Nanobody substitutions against ribosomal protein eL18

The target is large ribosomal subunit protein eL18 from the TACK group: MPRKKITKTNPLLIEIAEKLSGRRKAGLWRKVRERILKPRRKRAEVNLWKLNKLTQPKETVVVPGVVLGHGTLDHPITVAALKFTRKARDKIMKSGGEALEILELYDRNPKGSNVKIIV

The starting nanobody, numbered sequentially along its chain: QVQLVESGGGLVQPGGSLRLSCAASGFSIGTNTVGWYRQAPGKQRELVARFSSYRSPDYADSVKGRFTISGDNAKNTVYLQMNSLKPEDTAVYYCNAGIFDPGASGRIEDYWGQGTQVTVSS

Folding the sequences together gives this model.
Amino acid sequence: MPRKKITKTNPLLIEIAEKLSGRRKAGLWRKVRERILKPRRKRAEVNLWKLNKLTQPKETVVVPGVVLGHGTLDHPITVAALKFTRKARDKIMKSGGEALEILELYDRNPKGSNVKIIV
Amino acid sequence: QVQLVESGGGLVQPGGSLRLSCAASGFSIGTNTVGWYRQAPGKQRELVARFSSYRSPDYADSVKGRFTISGDNAKNTVYLQMNSLKPEDTAVYYCNAGIFDPGASGRIEDYWGQGTQVTVSS
């Protein structure tokens, strides 16, 4: 069976989707790929208050979409996403955490072990 | 086996420059973030800068435009070039890496170097 055809024109999305493609990829990364290939208005948009609520200190999460800066983050987390607003990136950094590109996290953890998807 | 070894600290006059080095072993700086933190007497340890091969560096507001972090993947070493030094930059500077521990914790484990003293004084 041929792979799902990528019809997006955004070069960054195409690169990520190609890197994450293949039926032998870990289940986490297949789910991330599926979600980032949704139409823009259906992709995740997650504010910091939700990340704060759903995580413990030093956990790793992936948001297959945009991380927005509303709310507080009171503990360090490692967050990978397609995009962070400036406010979100600053608050993540100031809480002792780190904002990553999705492929950056993939290269660190291709198995997706102990990573949460938050949407 | 993760180790971080800082060097390059010292005494310098205001307006001077220093270059700190953080030699890493047991992991690759090409796939992991390495940061510089500092702790002045009586204060909490604070982030100064973070290096990633994937993204532009992060800097604390207090050091933007004066400090530059960089990495040399071949030497597995991260540098902090510190220019226009001020007395308030006086601190012990620590190198840090947060490494995913797949074992018992399943979370990021922080590793720290021994620290190197930077003193900015006339």
């Amino acid at each position: 069976m041929p792979r799902k055809k990528i019809t997006k024109t955004n070069p960054l999305l195409i690169e990520i989707a190609e890197k994450l493609s293949g039926r032998r990829k870990a289940g986490l990364w297949r789910k991330v790929r599926e979600r980032i290939l949704k139409p823009r208005r259906k992709r995740a948009e997650v504010n910091l208050w939700k990340l704060n609520k759903l995580t413990q200190p030093k956990e790793t999460v992936v948001v297959p979409g945009v991380v927005l800066g509303h709310g507080t983050l009171d503990h360090p987390i490692t967050v990978a996403a397609l995009k962070f607003t400036r406010k979100a990136r600053d608050k993540i950094m100031k809480s002792g955490g780190e904002a990553l590109e999705i492929l950056e996290l993939y290269d660190r953890n291709p198995k997706g072990s102990n990573v949460k998807i938050i949407v | 086996q993760v180790q971080l070894v800082e060097s390059g600290g010292g005494l310098v006059q205001p307006g001077g420059s220093l270059r700190l080095s953080c030699a890493a072993s047991g992991f690759s700086i090409g796939t992991n973030t390495v940061g510089w933190y500092r702790q002045a007497p009586g204060k909490q340890r604070e982030l100064v800068a973070r290096f990633s091969s994937y993204r532009s560096p992060d800097y604390a507001d207090s050091v933007k435009g004066r400090f530059t972090i960089s990495g040399d993947n071949a030497k597995n070493t991260v540098y902090l070039q510190m220019n226009s030094l001020k007395p308030e930059d006086t601190a012990v500077y620590y190198c840090n890496a947060g490494i995913f521990d797949p074992g018992a914790s399943g979370r990021i484990e922080d590793y720290w170097g021994q620290g190197t003293q930077v003193t900015v004084s006339s």

All structures and binding outcomes here are computed predictions, not measurements.

Problem: How does the starting binder respond to N32→Y in CDR1 together with R107→I in CDR3?

Solution: The candidate ranks far worse, with no reliable pose. Binder N32 only grazes target R108, whereas binder R107 hydrogen bonds to the backbone of target P57 and lies against K58 and E59. Isoleucine cannot make that side-chain bond, but this pair cannot separate the two effects.

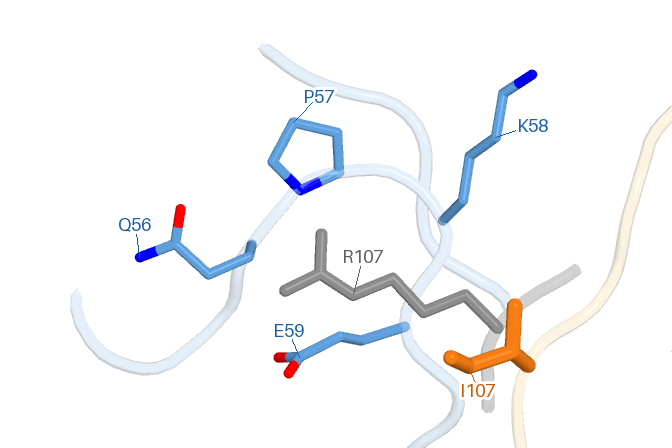
R107→I is overlaid on the starting pose near target P57, K58 and E59, with the old side chain gray, the new one orange and target residues blue. The close-ups each come from a single predicted structure, whose polar contacts are dashed; the discussion ignores those that don't recur across predictions.

Problem: What follows from S28→T in CDR1 and E109→Y in CDR3?

Solution: Predicted binding diminishes sharply, and the complex cannot be modelled with confidence. Neither original binder residue touches the target consistently, so the contacts do not explain this result.

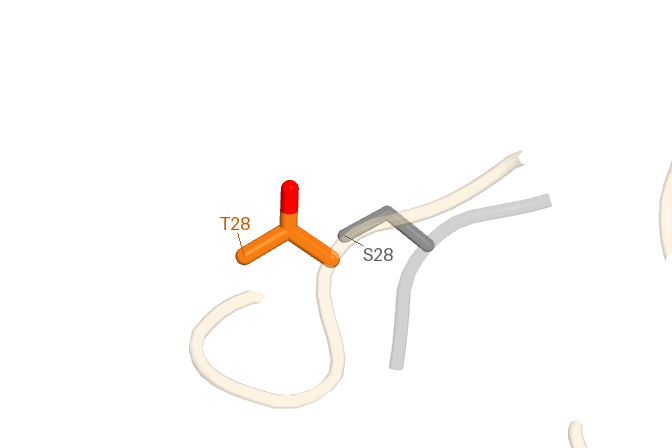
S28→T is shown with no target residue close enough to draw.

Problem: What does Y54→R in CDR2 do?

Solution: It underperforms in silico. Binder Y54 rests on target helix residues E104 and D107 and hydrogen bonds to D107. Arginine forms a salt bridge with D107 and rests on L103 and E104, but also approaches the target's positive K19. Meanwhile, binder F100 loses target N114, and binder R107 and I108 lose their contacts with target K58. These costs may outweigh the new charge pair.

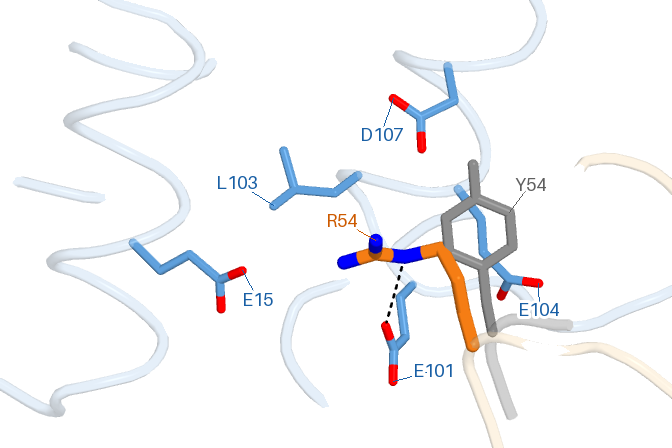
Y54→R is shown with target E101, L103, E104 and D107.

Problem: What if Y54→R is combined with T33→S in CDR1?

Solution: The modelled interaction gets much stronger, and this candidate becomes the current lead. Binder S33 keeps threonine's hydrogen bonds to target E98 and R108 but no longer presses against E98. Binder R54 again pairs with target D107 and lies along L103 and E104, now without the approach to K19 or the CDR3 losses. Since Y54→R alone ranks worse, serine makes the difference in this setting, perhaps because dropping a methyl group lets the loops settle. T33→S is not tested alone.

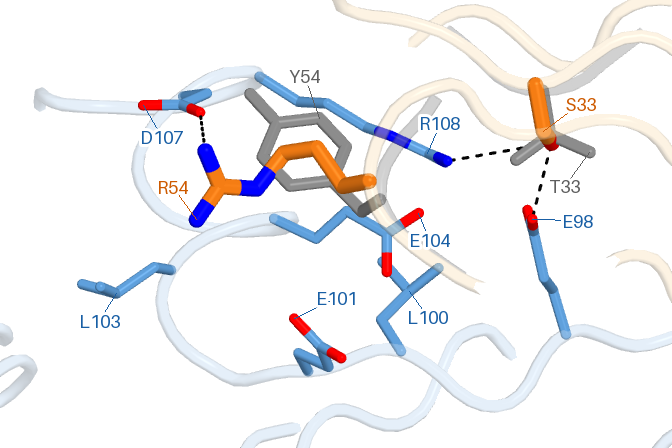
Y54→R and T33→S are shown with target E98, L103, E104, D107 and R108.

Problem: With S33 and R54 in place, what is the effect of F100→H in CDR3?

Solution: It ranks far below the current lead. Binder F100 sits against target loop residues N109, S113 and N114, while histidine touches R108 and N109 instead. Binder S105 gains a backbone hydrogen bond to target N114, and binder I108 meets target T78, but binder R107 loses its hold on target P57, K58 and E59. The smaller, more polar ring seems to rearrange CDR3.

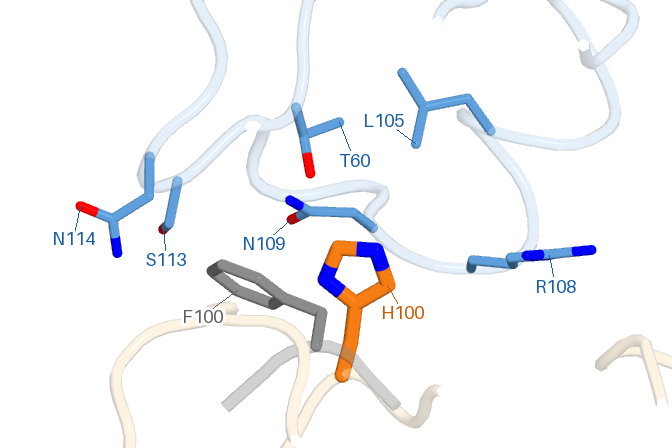
F100→H is shown with target R108, N109, S113 and N114.

Problem: How do T31→D in CDR1 and F100→N in CDR3 fare together?

Solution: They are predicted to diminish binding greatly, leaving the pose uncertain. Binder T31 hydrogen bonds to target R108 through its backbone, which aspartate could in principle preserve. Asparagine lacks the broad ring that binder F100 lays against the target loop. That loss is a plausible cause, though neither substitution is isolated.

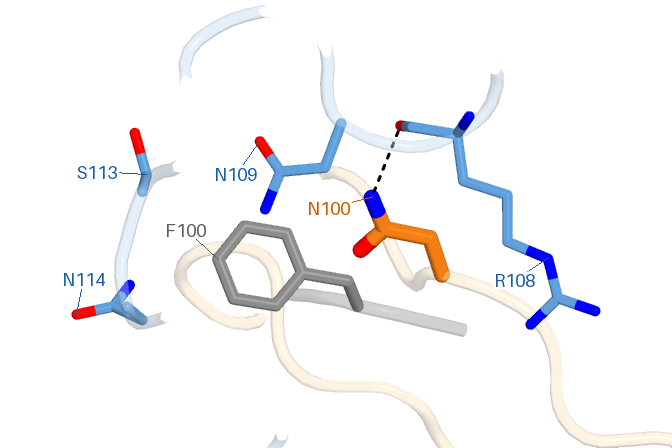
F100→N is shown with target R108, N109, S113 and N114.

Problem: What happens with F100→Y?

Solution: The candidate underperforms badly in silico, and no convincing complex emerges. Tyrosine keeps the ring that meets target N109, S113 and N114, adding only a hydroxyl. All three replacements at binder position 100 are more polar than phenylalanine, suggesting a preference for a nonpolar ring.

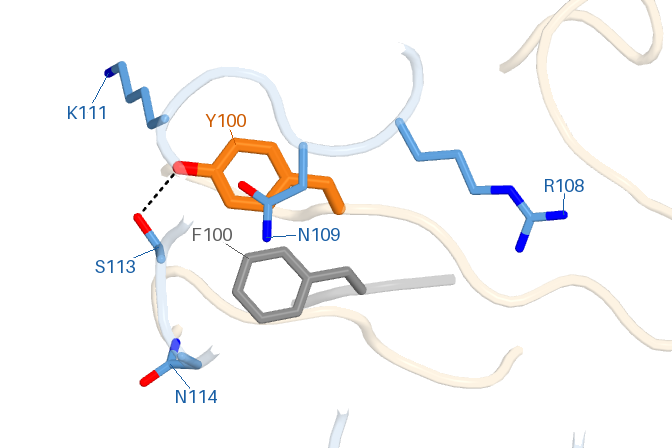
F100→Y is shown with target N109, K111, S113 and N114.

Problem: What comes of reversing a CDR3 charge with R107→D?

Solution: The modelled interaction gets much weaker, with no dependable placement of the binder. Aspartate is short and cannot donate the hydrogen bond that binder R107 gives to the backbone of target P57. Its negative charge could also be unwelcome beside target E59.

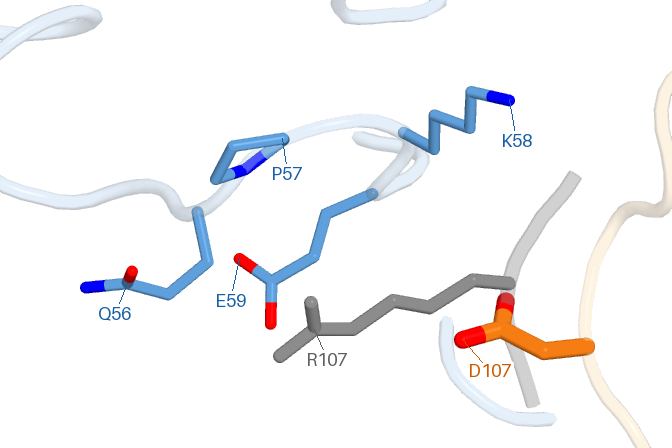
R107→D is overlaid on the lead's pose near target P57, K58 and E59.

Problem: How does the current lead take S33→T along with G106→V in CDR3?

Solution: The pair ranks far worse and yields no trustworthy pose. Threonine restores the methyl group to a binder position that bonds with target E98 and R108. Binder G106 only brushes target N114, but valine would restrict its backbone. Either change could be responsible.

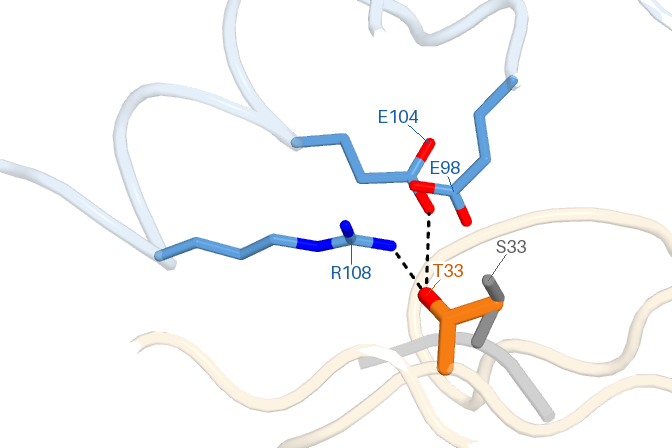
S33→T is shown with target E98, E104 and R108.

Problem: What does D110→H in CDR3 do?

Solution: Predicted binding falls steeply, and the binder's position becomes uncertain. Binder D110 forms a salt bridge with target K58. Histidine has no negative charge to offer that lysine, which probably explains the drop.

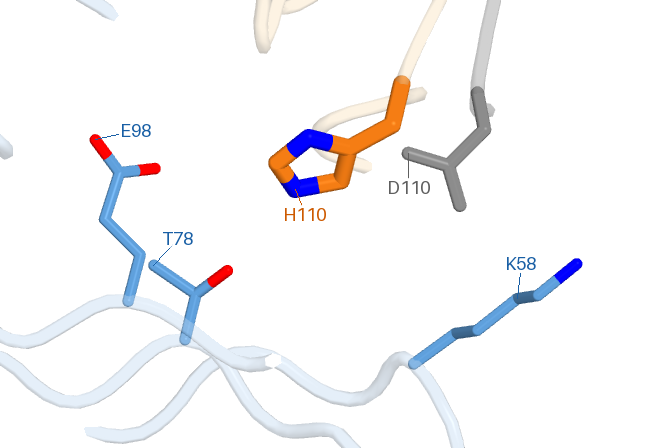
D110→H is shown with target K58, T78 and E98.

Problem: What about R54→H combined with D110→Y?

Solution: This candidate underperforms by a wide margin in silico, without a credible pose. Mostly neutral histidine is a poor stand-in for binder R54 opposite target D107, and tyrosine cannot reproduce the salt bridge from binder D110 to target K58. Charge pairing is at stake at both sites, so the blame cannot be assigned.

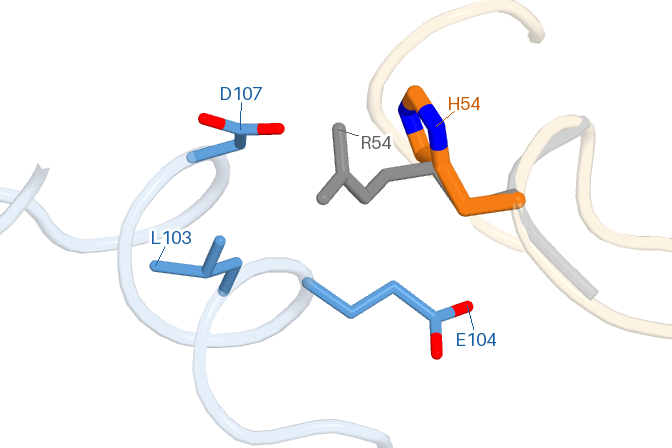
R54→H is overlaid on the lead's pose near target L103, E104 and D107.

Problem: How do S52→T in CDR2 and G106→N in CDR3 affect the complex?

Solution: The modelled interaction weakens greatly, and no arrangement is predicted with confidence. Binder S52 hydrogen bonds to target E104; threonine keeps the hydroxyl but adds bulk. Asparagine replaces the flexible binder glycine near target N114. Both candidates that replace G106 fare poorly, but each carries another substitution, so a need for glycine remains a guess.

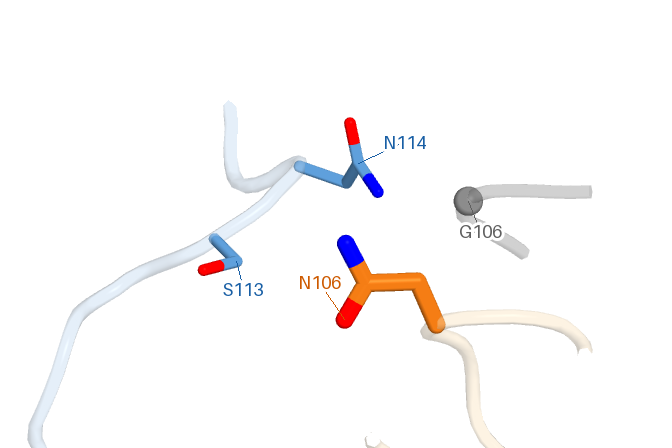
G106→N is shown with target S113 and N114.

Problem: What does R107→I do by itself?

Solution: It is predicted to diminish binding sharply, with no well-defined complex. Isoleucine offers a nonpolar surface but cannot bond to the backbone of target P57. Since aspartate also ranks far worse at this binder position, arginine's reach and hydrogen-bond donors appear to matter.

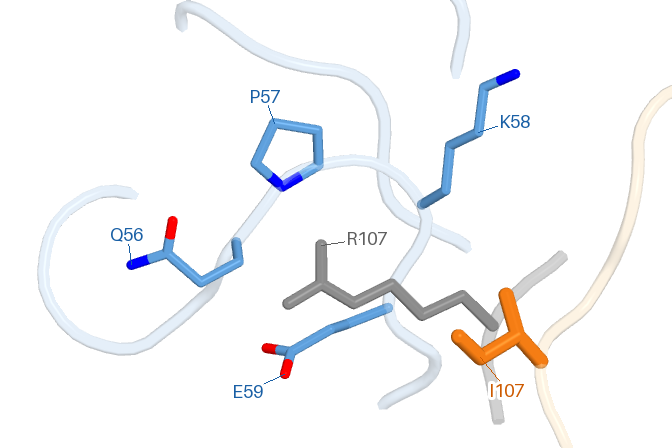
R107→I is overlaid on the lead's pose near target Q56, P57, K58 and E59.

Problem: What results from D58→N in CDR2 with I108→T in CDR3?

Solution: The candidate ranks far worse, and its pose is unreliable. Binder D58 rests against target M93, and binder I108 shares a backbone-to-backbone hydrogen bond with target K58. Both contacts could in principle survive these substitutions, so they give no clear explanation.

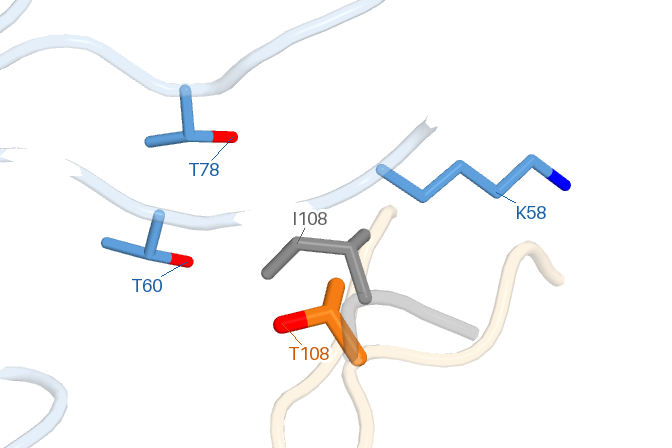
I108→T is overlaid on the lead's pose near target K58, T60 and T78.

Problem: What does N32→Y do by itself?

Solution: It outperforms the current lead in silico and takes its place. Like the asparagine in the previous lead, binder Y32 lies against target R108, and binder T31 now does too. An aromatic ring suits arginine's flat, charged end, which may outweigh the lost contacts: hydrogen bonds from binder S33 to target R108 and from binder S52 to target E104, and packing of binder R50 on target E98. In hindsight, R107→I probably accounts for the first candidate's poor showing.

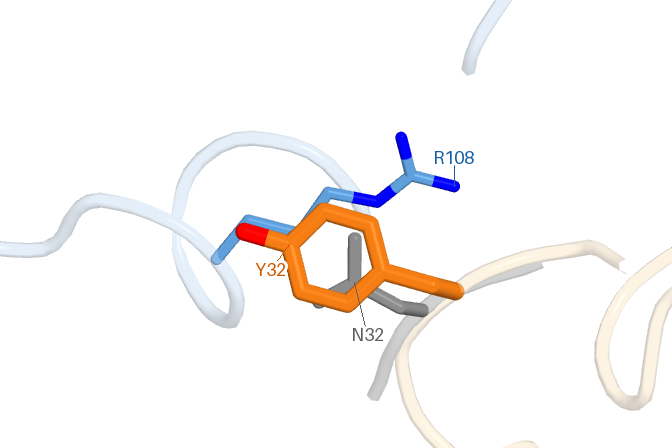
N32→Y is shown with target R108.

Problem: With Y32 carried forward, what is the effect of S33→E?

Solution: The modelled interaction becomes far weaker, and the binder finds no convincing placement. Binder S33 hydrogen bonds to target E98. Glutamate would bring a longer, negative side chain up to that acid, probably causing both crowding and repulsion.

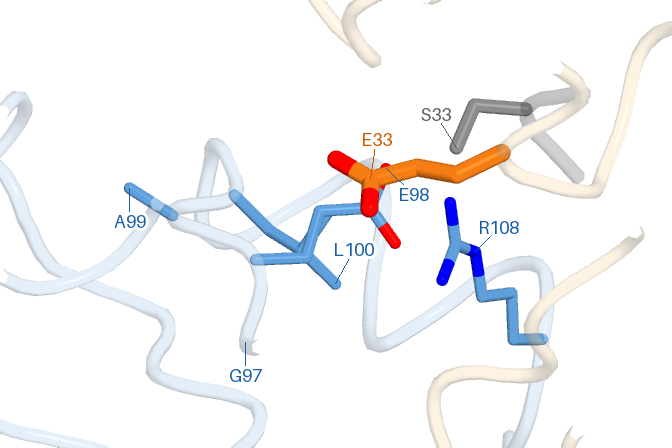
S33→E is overlaid on the lead's pose near target E98 and R108.

Problem: How do S33→G and I108→L fare together?

Solution: They underperform heavily in silico. Binder G33 has no hydroxyl to bond with target E98 and only skims E98 and R108. Binder L108 loses the backbone bond to target K58, making just glancing contact with K58, T60 and T78, and binder R107 comes off target E59. Binder R50 and S52 regain their contacts with target E98 and E104, apparently too little to compensate. Neither substitution can be singled out.

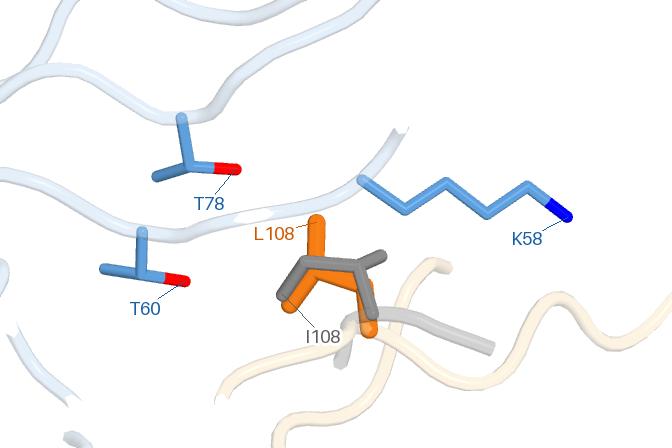
I108→L is shown with target K58, T60 and T78.

Problem: What follows from R55→K in CDR2?

Solution: It ranks worse than the current lead. Binder R55 forms salt bridges with target E98 and E104 and lies against E104, despite the nearby positive R108. Lysine keeps the E104 bridge, avoids R108 and hydrogen bonds to the backbone of target A99, but gives up the E98 bridge and the packing. Arginine's broader charged group seems better able to span both acids.

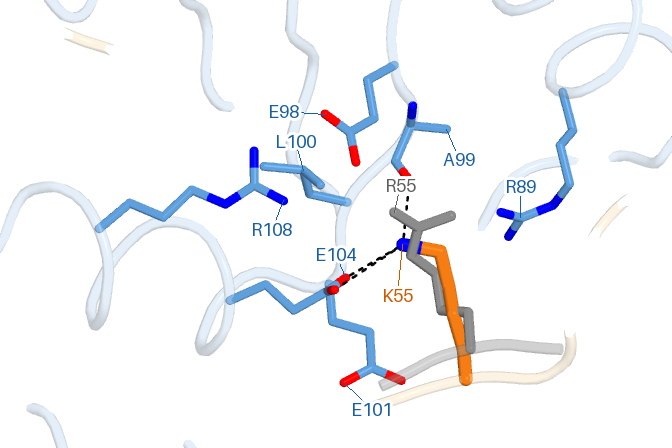
R55→K is shown with target E98, A99, E104 and R108.

The best design overall carries N32→Y, T33→S and Y54→R. It ranks far better than the start, and its predicted interface is confident.

Its sequence is: QVQLVESGGGLVQPGGSLRLSCAASGFSIGTYSVGWYRQAPGKQRELVARFSSRRSPDYADSVKGRFTISGDNAKNTVYLQMNSLKPEDTAVYYCNAGIFDPGASGRIEDYWGQGTQVTVSS

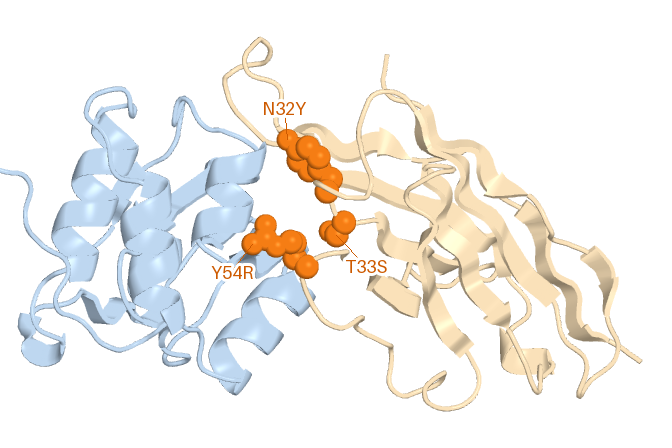
The final complex has the target in pale blue, the binder in pale orange and the side chains that differ from the start as orange spheres.

The predictions favor positive side chains against the target's acidic strand and helix. In the final model, binder R54 pairs with target E101 and D107, and binder R55 with target E98 and E104. R54 is favored only alongside the small hydroxyl of binder S33, which bonds to target E98. Next to it, aromatic binder Y32 and its neighbor T31 cover target R108.

In CDR3, the predictions favor a nonpolar ring at binder F100 against target N109, S113 and N114. Target P57 to E59 is held by the long hydrogen-bond donor R107, the backbone of I108 and the negative charge of D110 opposite target K58. Binder L47 and D58 rest on target M93, though neither is varied alone.

The models argue against an acid at binder position 33, lysine at 55, more polar residues at 100, shorter side chains at 107 and loss of the charge at 110. Replacing binder G106 or I108 also looks risky, although that evidence comes only from paired substitutions.